Reading a minibinder's interface with 7-cyano-7-deazaguanine reductase

The surface our binder covers is an exposed strand, with a neighbouring patch of greasy and acidic side chains, on the NADPH-dependent 7-cyano-7-deazaguanine reductase from Bacteria candidate phyla. Nothing here is measured at the bench: every structure and every effect on binding is a computational prediction.

The target sequence, possibly one domain of the enzyme, is: MSDTTFKQYEENEDYKERSASEIRSEIKKEAPLLSFEFQEQGEGEHWVTIASPEFTAICPFSNWPDFGSVEIQYVPNKKCLELKSFKIYINSYRNVKVFHETVTEIIFADFLEAVEPKKAKIVVDMNVRGNIKTICKKYYNCLDTSN

The 94-residue starting binder is: GISYEIEIYFFLGGYTIYMKVNKPFTIEELRMAFKHPEIKKDKEKLAEEFNEKMKKLKEEGASEEEKEKEKNKFKRGIKKLLEKYRKILKEENQ

The binder's first strand pairs with the target's backbone from N131 to N141, while its first helix lies against target F61, F99, E101 and I132. Mutations are always in the binder, and each variant is built on and compared with the current lead, initially this starting design.

What happens with I27A? Binder I27, in the first helix, rests against target E101 and T134 and makes a backbone hydrogen bond with E101. The variant underperforms in silico and is dropped. Alanine only grazes those two residues, so the larger side chain probably supplies useful packing.

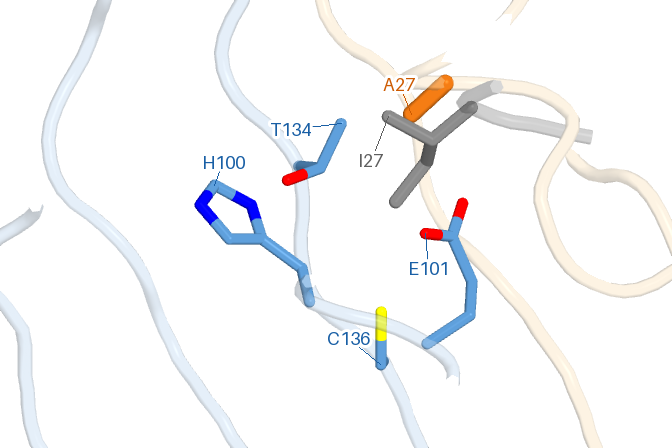
I27A near target E101 and T134, with the old side chain gray, the new one orange and target residues blue. Dashes in these pictures mark polar contacts in a single prediction; only those that persist from model to model count as bonds in the text.

And E28P, next door? Binder E28 lies against target F99, close to the like charge of target E101. The mutation is predicted to be severely damaging, and the complex can no longer be modelled reliably. Proline removes the charge but also the backbone NH, and it may distort the start of the helix.

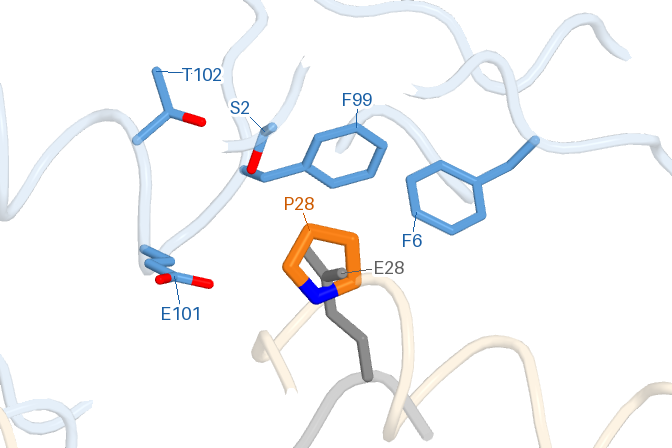
E28P with target F99, E101 and T102.

How do G1Q, I27K and R31N fare together? Binder G1 pairs its backbone with target N141 and D144, I27 sits on target E101 and T134, and R31 is near the similarly positive target R129. The variant underperforms badly in silico, with no trustworthy placement. Losing the greasy I27 is a plausible cause, but these mutations cannot be separated.

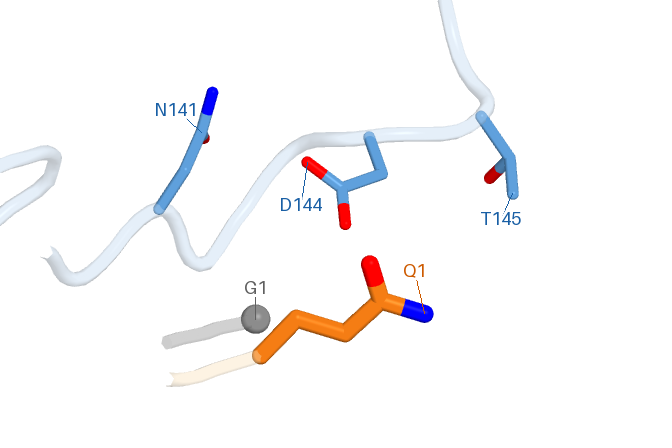
G1Q beside target N141, D144 and T145.

What would you expect of E5I? Binder E5, on the first strand, pairs with and packs against target K137, and hydrogen-bonds to target Y139. The modelled interface deteriorates sharply, leaving no dependable arrangement. Isoleucine generally suits strands, but it can neither keep the side-chain hydrogen bond nor complement the lysine's charge, which may explain the loss.

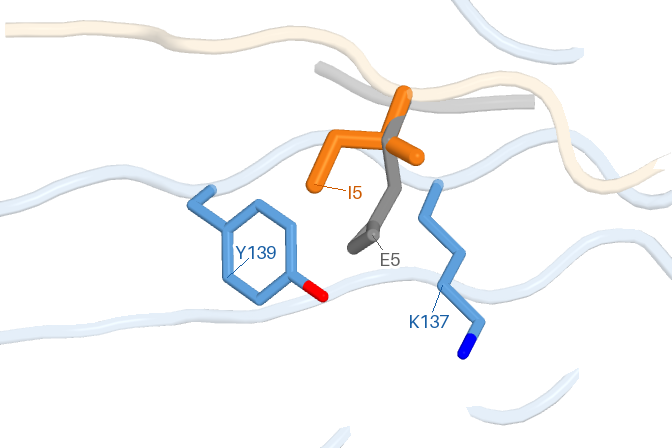
E5I opposite target K137 and Y139.

Now, what about Y9R? Binder Y9 pairs with the backbone of target K133 and lays its ring against K133 and I135. This is predicted to be highly damaging, and the binder's position becomes uncertain. Arginine likely gives up flat packing while bringing positive charge to a lysine. The starting design remains the current lead.

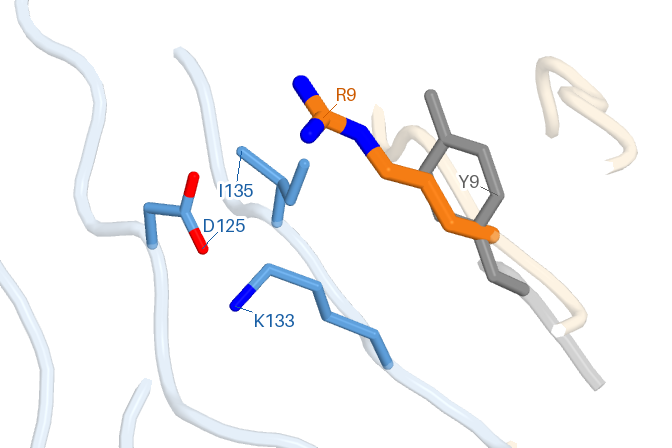
Y9R with target D125, K133 and I135.

Suppose we combine E28V, E44D and E48Q? Binder E28 touches target F99 near the acidic E101, while E44 and E48, in the second helix, have no lasting target contact. The variant outperforms in silico, and all three mutations go forward. V28 keeps the F99 contact and adds a backbone hydrogen bond with E101, while D44 and Q48 stay clear of the target. Binder Y4 also bonds to target E101, and binder R31 and M32 meet target F61 and Y15, respectively. Relief of charge repulsion is an attractive explanation, though E28V is not tested alone.

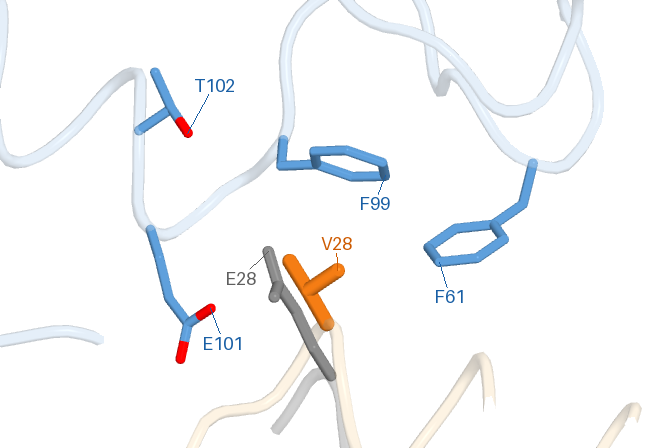
E28V among target F61, F99, E101 and T102.

What does K43L do? Binder K43, in the second helix, makes no consistent contact with the target. The modelled interface improves, and this becomes the current lead. Leucine settles against target F6, probably giving that ring a nonpolar partner. Binder F25 and T26 gain backbone hydrogen bonds with target E101, and F25 packs against it, while binder Y4 loses its bond there.

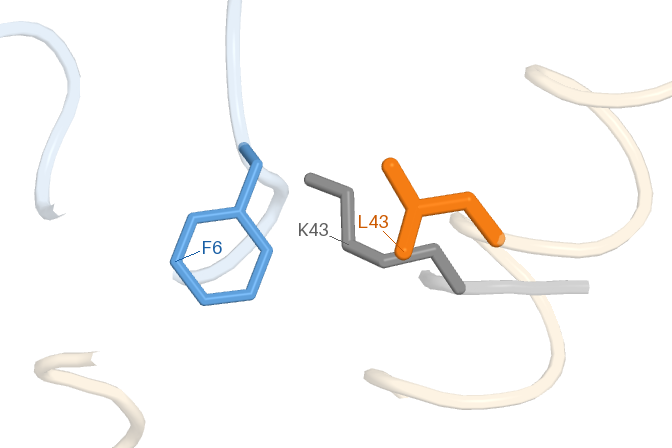
L43 replacing lysine in K43L, beside target F6.

Where do V21L, F25Y and R31F take us? Binder V21, on the second strand, is away from the target. Binder F25, in a loop, lies on target E101 and T102, and R31 lies on target F61 and I132 while bonding to the backbone of target R129. The variant underperforms in silico and is set aside. F31 packs against F61, I132 and T134 but lacks the hydrogen bond, and neither L21 nor Y25 holds a contact. Binder E5 and T26 lose their bonds to target Y139 and E101. These lost polar contacts may outweigh the added packing, but no single mutation can be blamed.

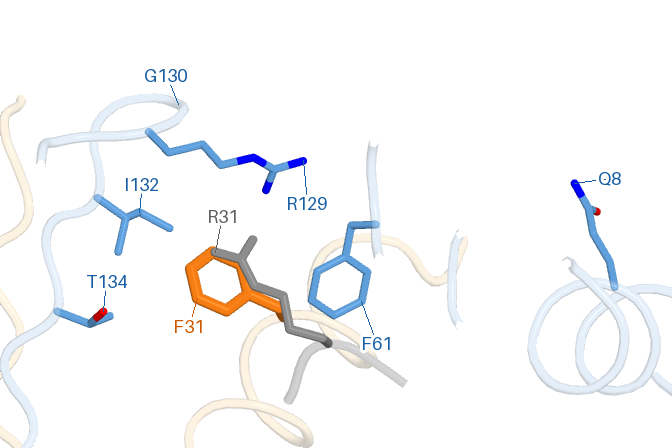
R31F with target F61, R129, I132 and T134.

How about F10A, I27Y and K35Q? Binder F10 nestles against target F6 and I132, I27 against target E101 and T134, and K35 bonds to the backbone of target Y9. The set is predicted to be very damaging, and no credible complex emerges. Alanine could leave a hollow while tyrosine crowds its site, although either effect is conjecture.

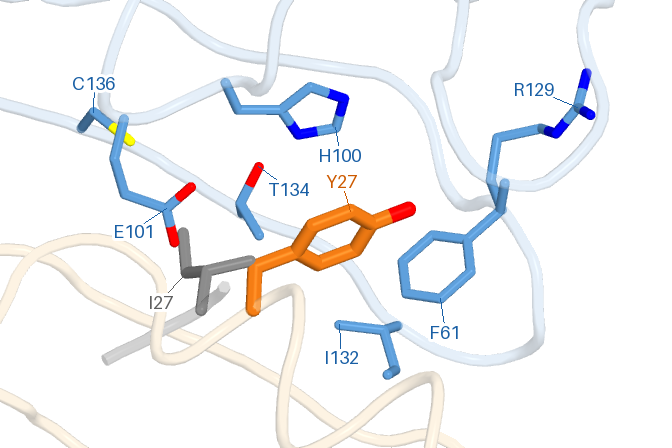
I27Y among target E101, I132, T134 and C136.

What follows from F25L alone? Binder F25 covers target E101 and T102, with a backbone hydrogen bond to E101. The modelled interface deteriorates greatly. Leucine leaves both residues for target F6, and binder Y9 shifts its packing from target K133 to I135. Being greasy is apparently insufficient here, and the ring's shape seems to matter.

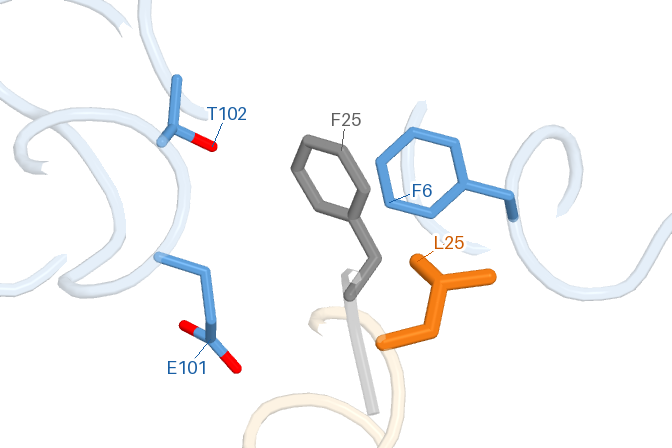
F25L with target F6, E101 and T102.

And if F25Y comes with N51V and K58E? Binder F25 again starts on target E101 and T102, whereas N51 and K58, in the second helix, have no regular partner on the target. The combination is predicted to be advantageous and is kept whole as the current lead. Y25 preserves the old contacts and adds a hydrogen bond to T102, V51 meets target T4, and E58 stays free. Binder F11 gains further backbone bonding with target N131, and binder F34 reaches target F6. The hydroxyl may help, but F25Y lost its contacts in the earlier combination, so its value seems to depend on its company.

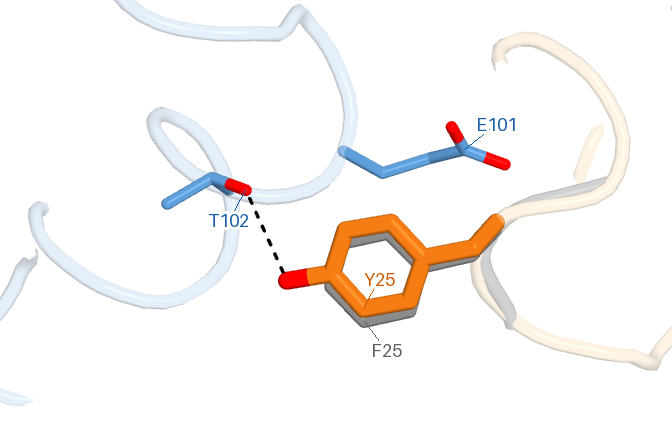
F25Y against target E101 and T102.

What do you make of Y4Q, G14I and F34N? Binder Y4 leans on target K138, the loop residue G14 just brushes target S2, and F34 rests on target F6 and I132. The variant underperforms heavily in silico, with no convincing docking geometry. Trading two rings for amides probably strips away packing, and isoleucine may strain the loop.

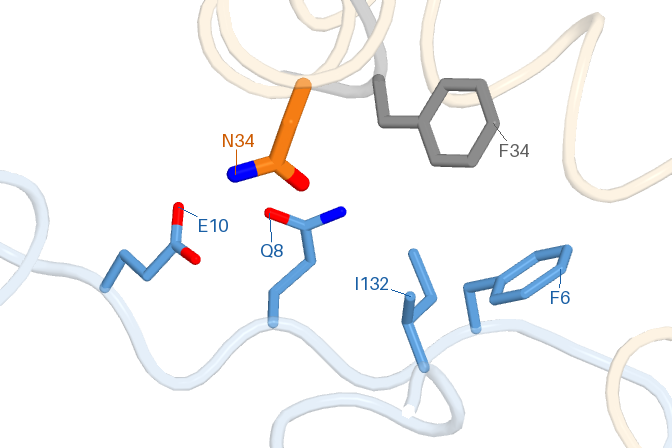
F34N near target F6 and I132, with the variant laid onto the earlier design's pose.

How do F11Y, V28D and Q48E play out? Binder F11 lies on target V128 and K133 and bonds to N131, V28 touches target F99 and bonds to E101, and Q48 skims target T4. The modelled interface deteriorates markedly, and the binder shifts. Y11 keeps most of its contacts and E48 has none. D28 still touches F99 and bonds to the backbone of target H100, but puts negative charge beside E101 again. Binder R31 gains a salt bridge to target D66 and a bond to H100, yet binder F10 and L12 leave target F6, and Y25 stops packing on E101. Renewed repulsion may drive the shift, though it is not isolated.

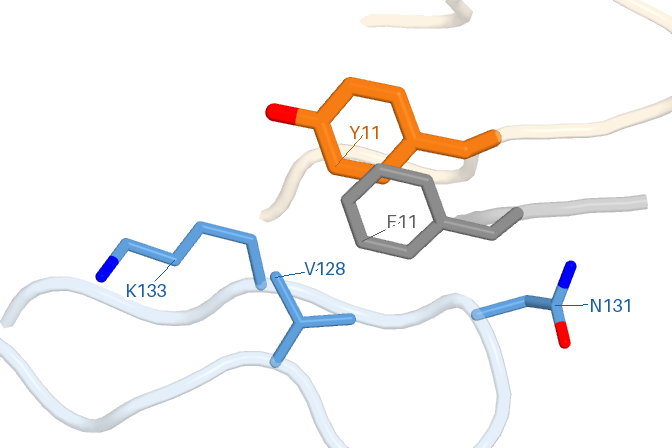
F11Y with target V128, N131 and K133.

What of Y4K, I6T and E7K, all on the first strand? Binder Y4 contacts target K138, I6 contacts target E101, and E7 pairs with target I135 while forming a salt bridge to K137. Together they are predicted to be strongly damaging, and the binder finds no assured position. Placing lysines opposite lysines probably creates repulsion, and threonine offers less nonpolar surface.

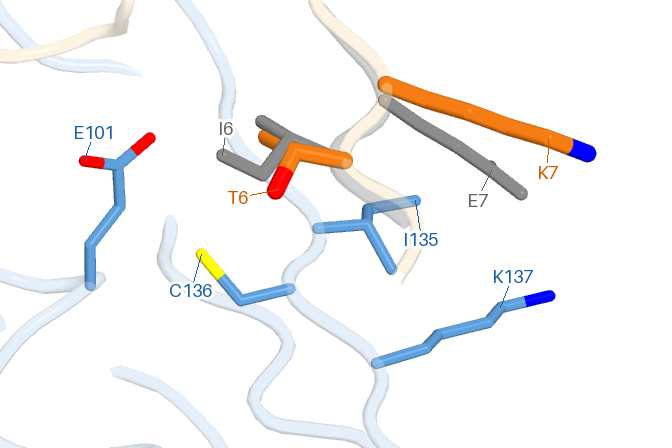
E7K and I6T with target E101, I135 and K137.

What happens with E5S, R31I and K35R? Binder E5 pairs with target K137 and bonds to Y139. Binder R31 spans target F61, R129 and I132 and bonds to R129's backbone, while K35 rests on target Y15. The variant underperforms by a wide margin in silico and is discarded. S5 keeps only the backbone pairing, I31 only F61, and R35 scarcely reaches target E13. Binder Y25 loses its hold on target E101 and T102, despite small packing gains by binder E7, T26 and I27. The shorter side chains at 5 and 31 probably cannot reach their former partners.

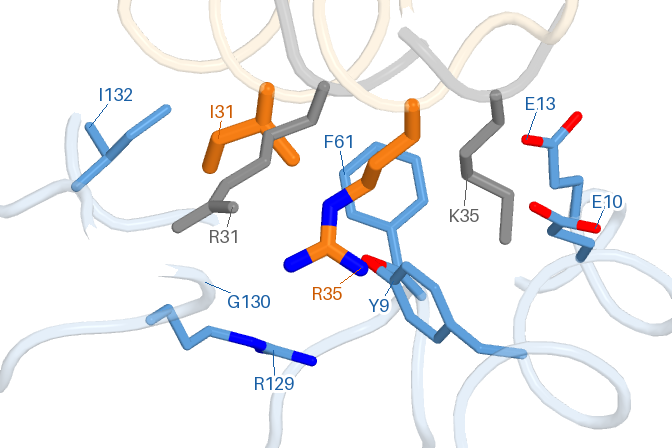
K35R and R31I with target E13, F61, R129 and I132.

The best design overall carries F25Y, E28V, K43L, E44D, E48Q, N51V and K58E. It far outperforms the start in silico, and its interface is modelled with confidence.

Its sequence is: GISYEIEIYFFLGGYTIYMKVNKPYTIVELRMAFKHPEIKKDLDKLAQEFVEKMKKLEEEGASEEEKEKEKNKFKRGIKKLLEKYRKILKEENQ

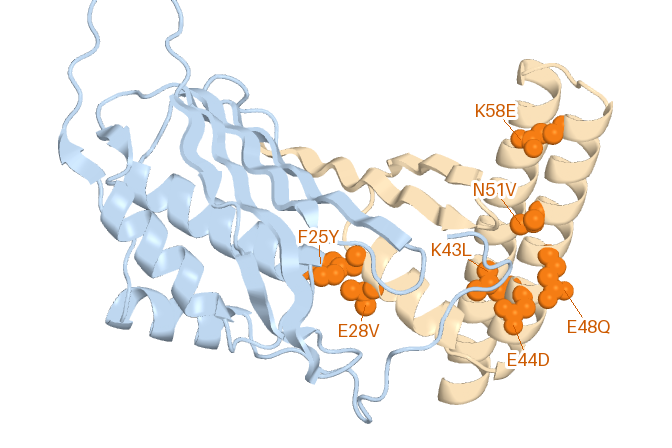
The final complex, with the target pale blue, the binder pale orange and side chains that differ from the start as orange spheres.

So what does this target want? The predictions favor a binder strand paired along target N131 to N141, with glutamates at binder 5 and 7 facing target Y139 and K137, and an aromatic ring at binder 9 over target K133. Around target E101, they favor a ring at binder 25, isoleucine at 27 and an uncharged residue such as valine at 28. Target F6 is best covered by nonpolar side chains at binder 10, 12, 34 and 43, while arginine at binder 31 offers both packing and a bond to the backbone of target R129, though among these only position 43 is tested alone. The predictions argue against positive charge facing the target's strand lysines, acid or proline at binder 28, and smaller side chains at binder 25 and 27.